# Mutating a minibinder against a DUF4440 protein

The target was a DUF4440 domain-containing protein from Bacteroidota, possibly one domain of it.

Target sequence: MADINDQIEQFFDAYEKRFADGLAGQEVGEDTASAFADFFVEASPMGIIGGKNDQEFRERVPQGYDFYRSIGITKMAIRQLDITELNELHYMVEVYWESFYEKDGQPGSIEFSVIYFLQHLNGALKVFAYITGDEQAVLKERGLV

Starting binder: MTLDELVELLREAIRAGDAEAYEAAMQEILDNVESGKFDKDDPFVKYVLLRFGPNAAKYLANQ

This is the structural model for those sequences.
Amino acid sequence: MADINDQIEQFFDAYEKRFADGLAGQEVGEDTASAFADFFVEASPMGIIGGKNDQEFRERVPQGYDFYRSIGITKMAIRQLDITELNELHYMVEVYWESFYEKDGQPGSIEFSVIYFLQHLNGALKVFAYITGDEQAVLKERGLV
Amino acid sequence: MTLDELVELLREAIRAGDAEAYEAAMQEILDNVESGKFDKDDPFVKYVLLRFGPNAAKYLANQ
């Protein structure tokens, strides 16, 4: 059995691969949903919004990939993981992402981090909360929106 | 109202957990997209419709 740090690294390797597959046009809604708890929380500079892991959530996945393709996003890559054990069941993972894009033929990238909260229960890891930065502001700053 | 002003109202509604304010601002955005006042092909319009969505009010923290 892989230790928990290896399992968390594998969880995010799969997360990264799903992003690549979704940008390539593959259906990833069910696989994306498998990474989340039944209920979860997104926190950001805008405030706090709850989410439910339901059919609406799964249907929104391809809409997100369509949008990111339309503004020129070509790749999302993980640069670093910082894993903190909170207790036997719960882990805080700060994931440092780099998003690559093309705008008017010019390559660019955006670096940002997301803090994910995972529960490890019954052999499964599930995201039940995550903290993001201000995506709107960054996209506007780079002229992508 | 401009799209930027309406988006600020959405952000304020989220911070306050105010579902009614969220729904009102979102409805005005949707009406303006339908009438053509906001260009549905504009990247920022598309971003707003993706991220703020008409159903998000039911998930606000203070309701």

All structures and binding effects described here were computed rather than measured, so however plausible, they remain predictions.

1. The first mutant carried K46→F in the binder's third helix, where K46 lay against target F67. Predicted affinity was much lower than for the starting design, and the mutation was discarded. The mutant could not be placed reliably on the target. An aromatic ring might seem a natural partner for F67, but the site may better suit a flexible chain with a polar tip.

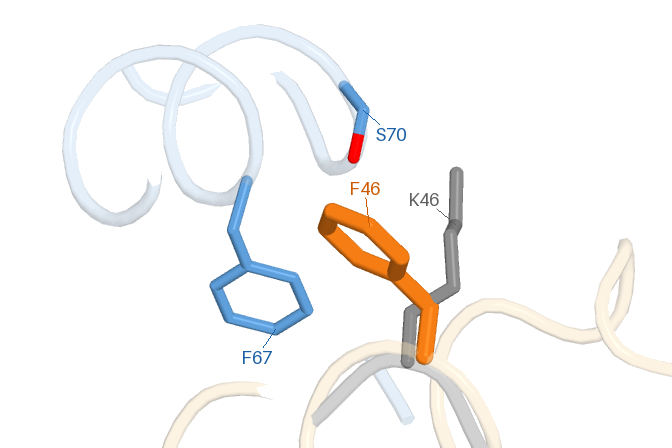
K46→F overlaid on the earlier pose near target F67 and S70, with the old side chain gray, the new one orange and target residues blue. Dashes in these pictures mark polar contacts in a single prediction; the discussion ignores those that don't recur across predictions.

2. D4→E lengthened an acid in the binder's first helix that formed a salt bridge with target K140. This mutant was predicted to bind more weakly and was set aside. E4 only grazed K140. The charge was the same, so the extra methylene probably misplaced the carboxylate.

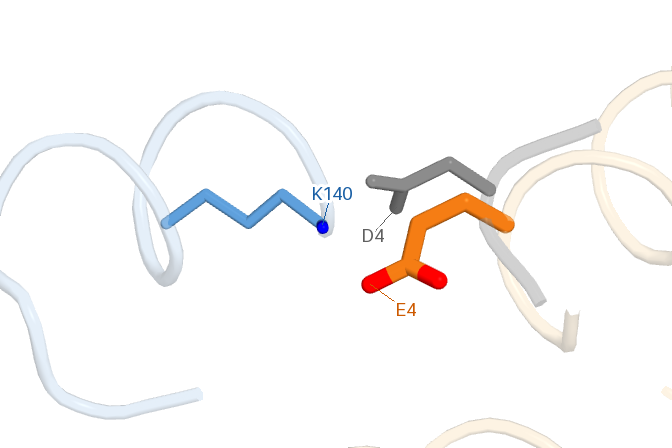
D4→E beside target K140.

3. I14→N replaced a first-helix side chain that rested on target M46, G47 and I49. Predicted affinity was essentially unchanged, and I14 stayed. N14 hydrogen-bonded to the backbone of target M46, perhaps offsetting the lost packing and the hydrogen bonds that disappeared from the binder's fourth helix.

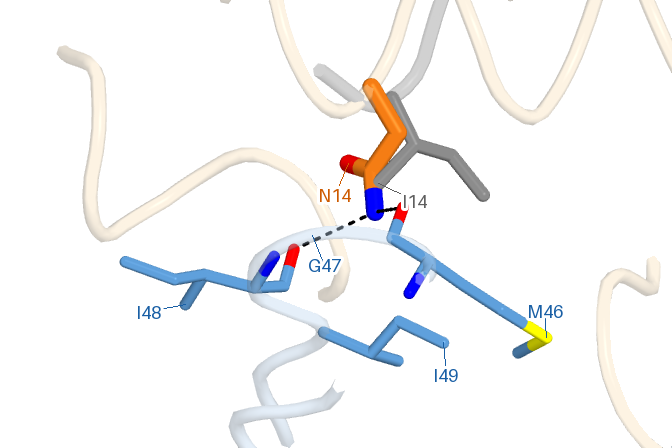
I14→N with target M46, G47, I48 and I49.

4. This mutant combined D4→H, R15→Y, K58→R and A61→S. Binder D4 and K58 had formed salt bridges with target K140 and E56, R15 had contacted target P45 and M46, and A61 had touched target I48. Predicted affinity was far lower, and none of the mutations was kept. No dependable pose emerged. Losing the acid opposite K140 may have contributed, but the effects could not be separated.

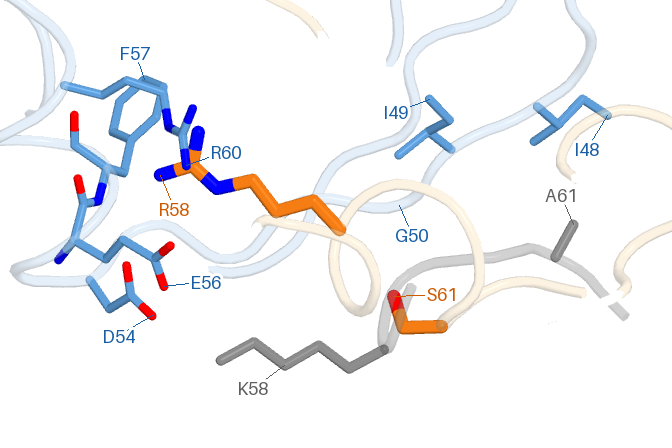
K58→R and A61→S overlaid on the earlier pose, near target residues including I48, E56 and R60.

5. Next came I14→M, F44→Y and R51→E. Binder I14 had covered target M46, G47 and I49, F44 had nestled against target Q136, K140 and V145, and R51 had paired with target E135. The mutant was predicted to bind much more weakly and was dropped. Its position on the target was uncertain. Charge reversal was a plausible cause, since E51 would face another acid, though it was not tested alone.

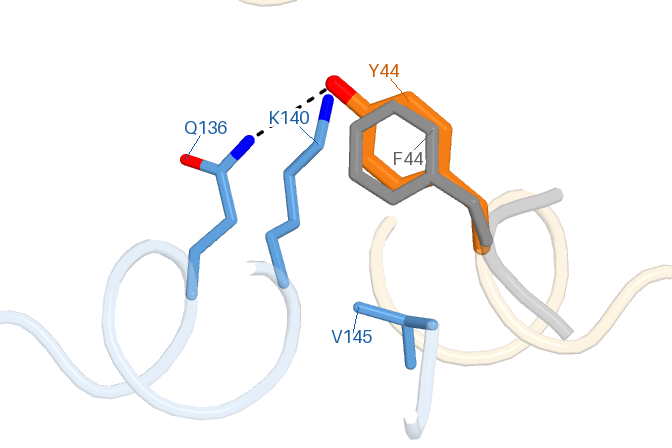
F44→Y among target Q136, K140 and V145.

6. Y59→W enlarged an aromatic residue in the binder's fourth helix. Y59 had lain against target G50 and K52, with a backbone-to-backbone hydrogen bond to G50. Predicted affinity was higher, making this the best design so far. W59 hydrogen-bonded to the backbone of target I48 and covered I49 and G50. The indole, with its broad face and NH donor, probably suited this strand, where glycine leaves the backbone accessible.

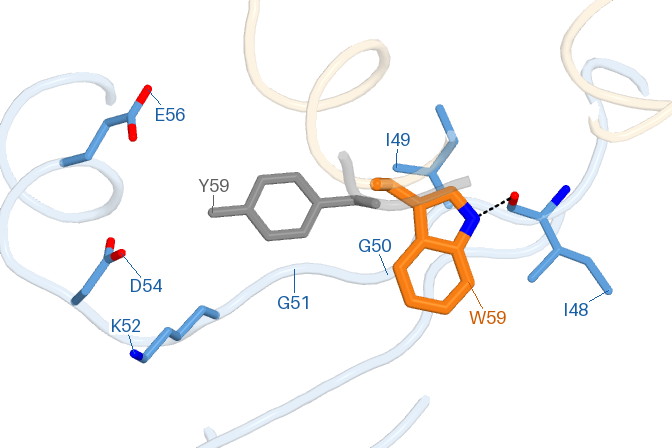
Y59→W along target I48 to K52, with D54 and E56.

7. V7→N put an amide in the first helix, where binder V7 had only brushed target Q136. Compared with the W59 design, the mutant was predicted to bind more weakly, and it was not retained. N7 hydrogen-bonded to Q136, but binder I14 lost contact with target M46. A new hydrogen bond may barely repay the cost of displacing water from both partners.

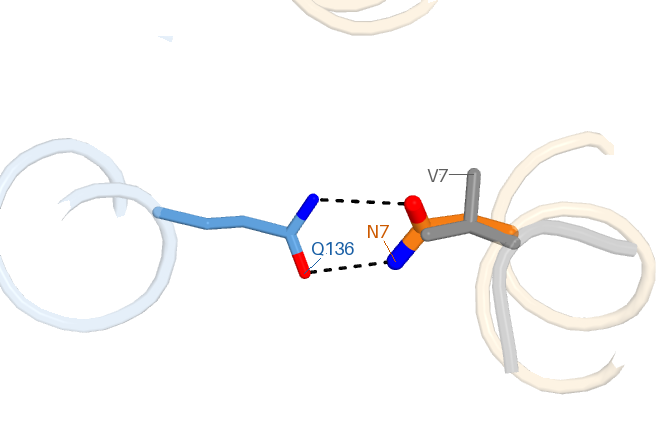
V7→N beside target Q136.

8. R15→A removed a first-helix side chain from a position that hydrogen-bonded to the backbone of target P45. Predicted affinity was lower, so R15 remained. A15 made no lasting contact, and the salt bridges from binder R11 to target D134 and from binder R51 to target E42 also vanished. The long arginine may have steadied this region beyond its own hydrogen bond.

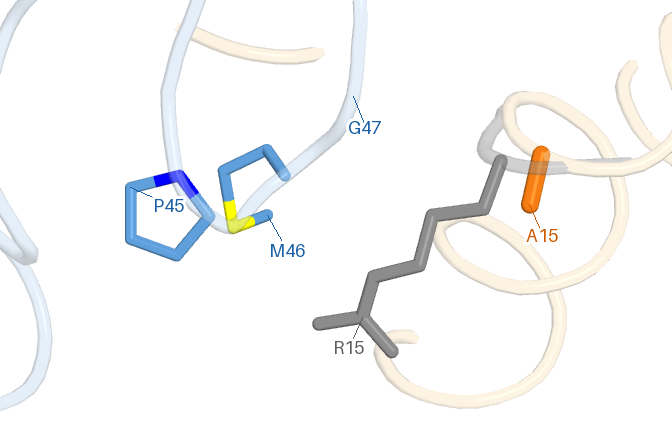
R15→A near target P45, M46 and G47.

9. D4→I, F52→L and A56→V were introduced together. Binder D4 had paired with target K140, F52 in a loop had rested on target M46, and A56 in the fourth helix had scarcely reached target I49. Predicted affinity fell far below that of the best design so far, and the set was rejected. No reliable complex was modelled. The missing charge or the missing aromatic ring could have been responsible.

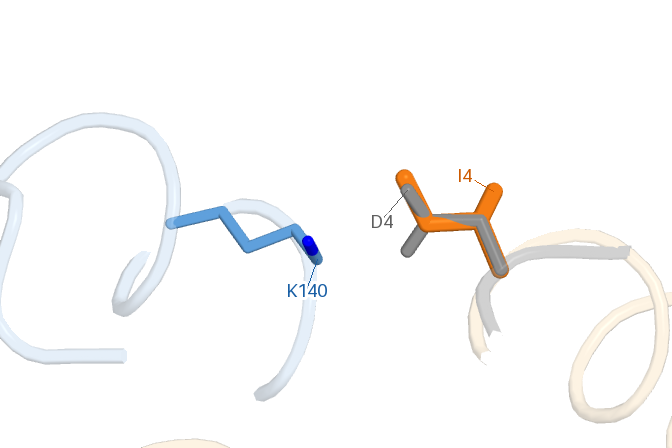
D4→I overlaid on the earlier pose beside target K140.

10. Another mutant joined V7→N, N32→A and A56→V. Binder V7 and A56 had lightly touched target Q136 and I49, respectively, while N32 in the second helix had no stable contact. The combination was predicted to bind more tightly and became the best design so far. N7 hydrogen-bonded to Q136, V56 settled against I49, and binder W59 gained packing with target I48, although binder I14 left target G47 and I49. Since V7→N alone had lowered predicted affinity, the benefit presumably required another mutation. Fuller hydrophobic packing by V56 was a reasonable, unproven explanation.

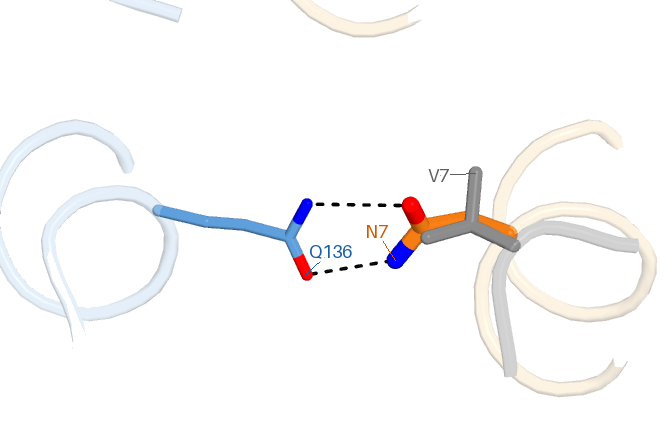
V7→N with target Q136.

11. The next mutations were R11→Y, F44→A, P54→R and W59→L. Binder R11 had engaged target M46, D134 and Q136, and F44 had contacted target Q136, K140 and V145. Binder P54 had skimmed target E56, and W59 had covered target I48 to G50. Predicted affinity was much lower, and all were discarded. Y11 lacked the D134 salt bridge, A44 and R54 made only glancing contacts, and L59 made no persistent one. Weakening several separate patches probably added up.

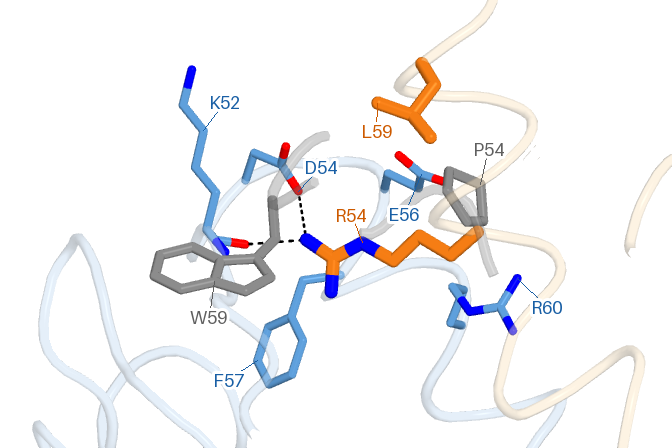
W59→L and P54→R, with the old binder overlaid on the new pose, near target K52, E56 and R60.

12. N7→S, R11→K and F52→S altered binder residues around target M46 and Q136. N7 had hydrogen-bonded to Q136, R11 had contacted both and paired with target D134, and F52 had leaned on M46. This mutant was predicted to bind far more weakly and went no further. S7 kept the hydrogen bond, but K11 retained only the M46 contact and S52 disengaged. Lysine apparently could not reproduce arginine's branched polar contacts, though the lost ring may have mattered as much.

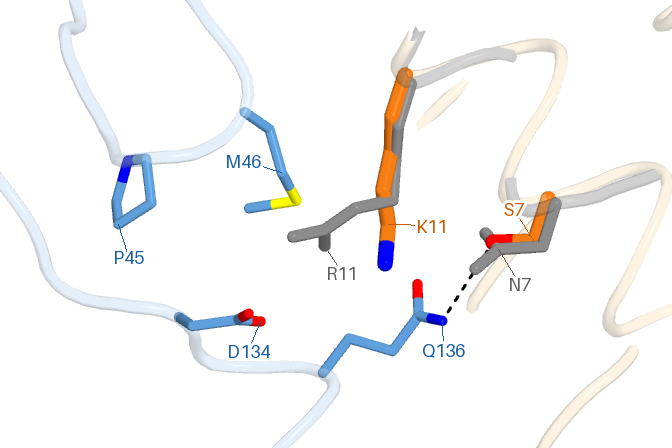
R11→K and N7→S near target P45, M46, D134 and Q136.

13. R51→H, N55→Y and W59→F followed. In the best design so far, binder R51 paired with target E42, N55 lay against target R60, and W59 contacted target I48 to G50. Predicted affinity was far lower, and the mutations were not kept. H51 traded the salt bridge for a hydrogen bond to target Y68, while Y55 still touched R60. F59 covered I49 and G50 but, lacking a ring NH, lost the I48 hydrogen bond. Any of these changes could have contributed.

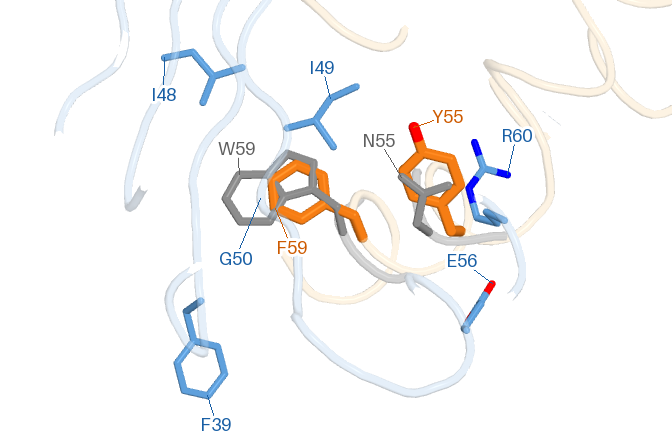
W59→F and N55→Y near target I48, I49, G50, E56 and R60.

14. L3→I changed a first-helix residue with no stable target contact. Predicted affinity stayed about the same, and the mutation was not adopted. I3 also remained clear of the target, as expected for a conservative swap outside the interface.

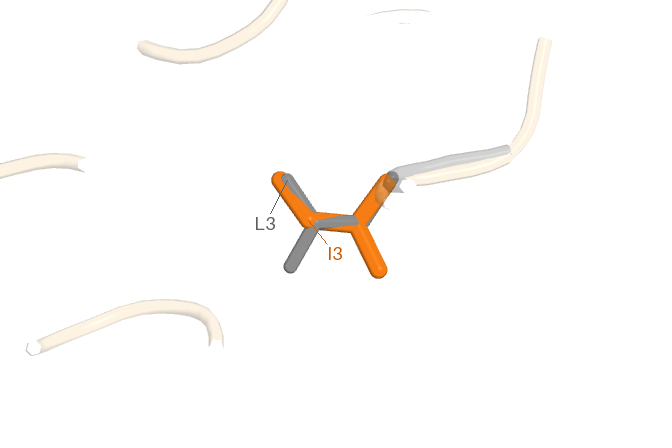
L3→I, with no target residue close enough to draw.

15. This mutant carried N7→T, R11→Y, K46→R and K58→F. Binder N7 had bonded to target Q136, R11 had engaged target M46, D134 and Q136, K46 had contacted target F67 and S70, and K58 had paired with target E56. It was predicted to bind much more weakly and was abandoned. R46 preserved the lysine's contacts, but T7 only skirted Q136, Y11 lost D134 and F58 lost E56. Removing positive charges opposite target acids was a likely contributor.

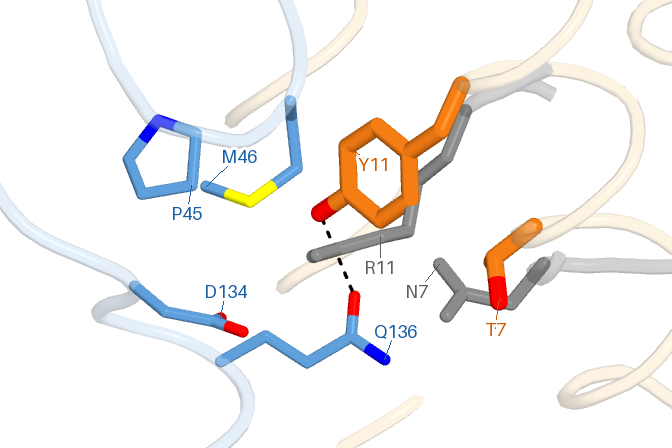
R11→Y and N7→T near target P45, M46, D134 and Q136.

16. R15→M, K46→V, Y47→F and P54→Q came next. Binder R15 and K46 had hydrogen-bonded to target P45 and S70, respectively, and P54 had grazed target E56. Binder Y47 had sat among target F67, E135, Q136 and L139, hydrogen-bonding to E135. Predicted affinity was much lower, so the set was dropped. The binding pose was unresolved. Stripping polar groups from positions 15, 46 and 47 may have removed interactions that oriented the binder.

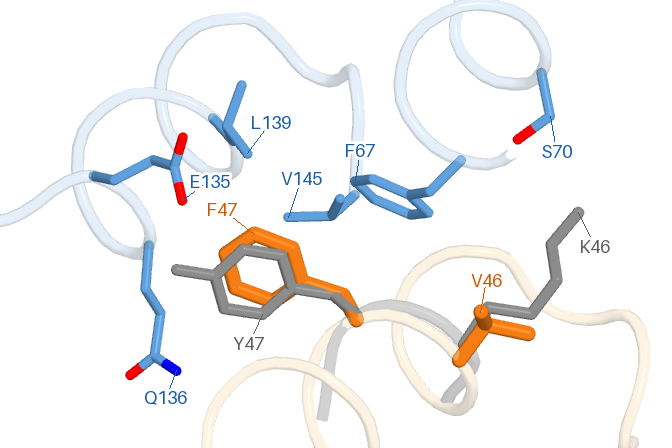
Y47→F and K46→V overlaid on the earlier pose, near target F67, S70, E135, Q136 and L139.

17. L3→I, L9→K, M26→R and V48→T changed residues across the binder's first three helices, none in sustained contact with the target. The mutant was predicted to bind more tightly and became the best design so far. The new residues also stayed off the target. Binder I14 regained target I49, and binder R11 exchanged its hydrogen bond to target Q136 for packing. These shifts did not clearly explain the gain, which may have reflected a change in the binder's own fold.

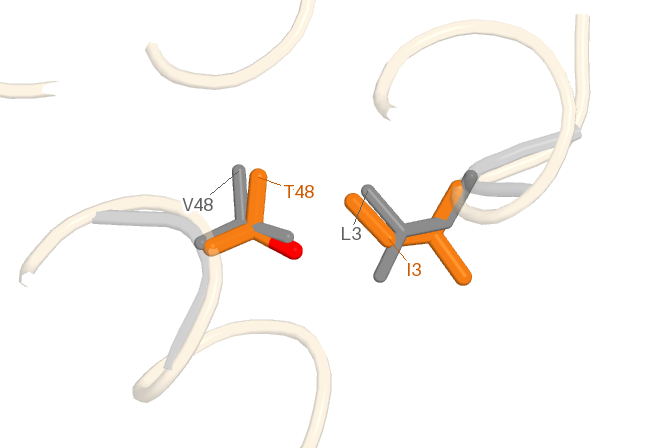
L3→I and V48→T, with no target residue close enough to draw.

18. F52→Y added a hydroxyl to the binder loop residue resting on target M46. Predicted affinity was far lower, and F52 was retained. The complex could not be modelled with confidence. The site may lack room or a polar partner for the hydroxyl.

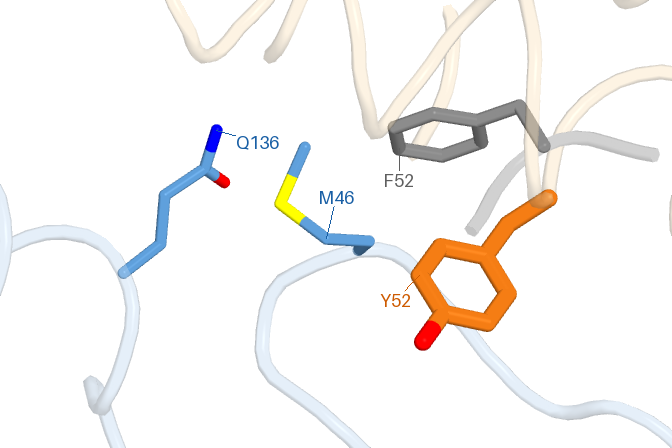
F52→Y near target M46 and Q136.

19. N55→Y enlarged a fourth-helix residue that lay against target R60. The mutant was predicted to bind much more weakly and was rejected. No trustworthy pose was obtained. Y55 had reached R60 in mutant 13, which also had much lower predicted affinity, so that contact may not compensate for accommodating the bulky ring.

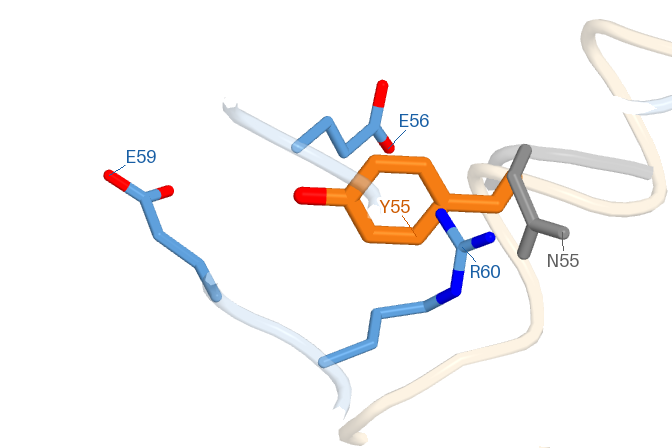
N55→Y overlaid on the earlier pose near target E56, E59 and R60.

The best design overall was mutant 17, with a confidently modelled interface and much higher predicted affinity than the start. It carried L3→I, V7→N, L9→K, M26→R, N32→A, V48→T, A56→V and Y59→W.

Final binder: MTIDELNEKLREAIRAGDAEAYEAARQEILDAVESGKFDKDDPFVKYTLLRFGPNVAKWLANQ

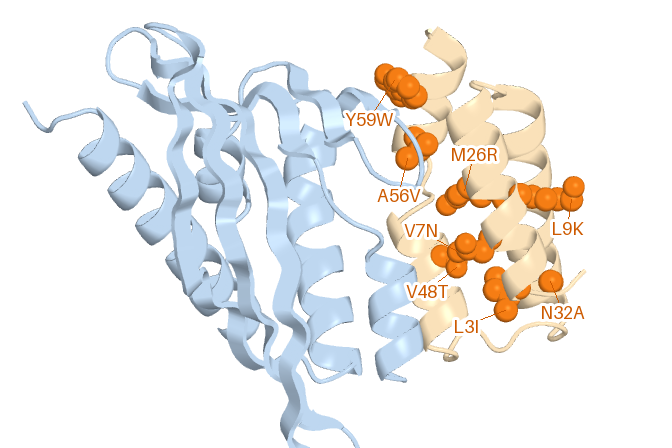
The final complex, with the target pale blue, the binder pale orange and side chains that differ from the start shown as orange spheres.

For this target, the predictions favored hydrophobic cover of the I48 to G50 strand. Tryptophan at binder position 59 was the only improvement isolated by a single mutation. It was joined there by binder V56 and I14, although position 14 tolerated asparagine. Target M46 was best served by phenylalanine at binder position 52. Binder P43, F44, K46, Y47 and L50 covered the surface around target F67, Q136, L139 and V145, with Y47 also hydrogen-bonding to target E135, though only K46 was tested alone.

Around this packing, the predictions favored polar side chains of suitable charge and reach: binder D4 for target K140, R11 for target D134, R15 for the target P45 backbone, R51 for target E42 and E135, and K58 for target E56. Support for R11, R51 and K58 came only from contacts and combined mutations, and binder N7, opposite target Q136, was favorable only in combination. The predictions argued against lengthening binder D4, truncating R15, adding a hydroxyl to F52, or introducing phenylalanine at position 46 or tyrosine at 55.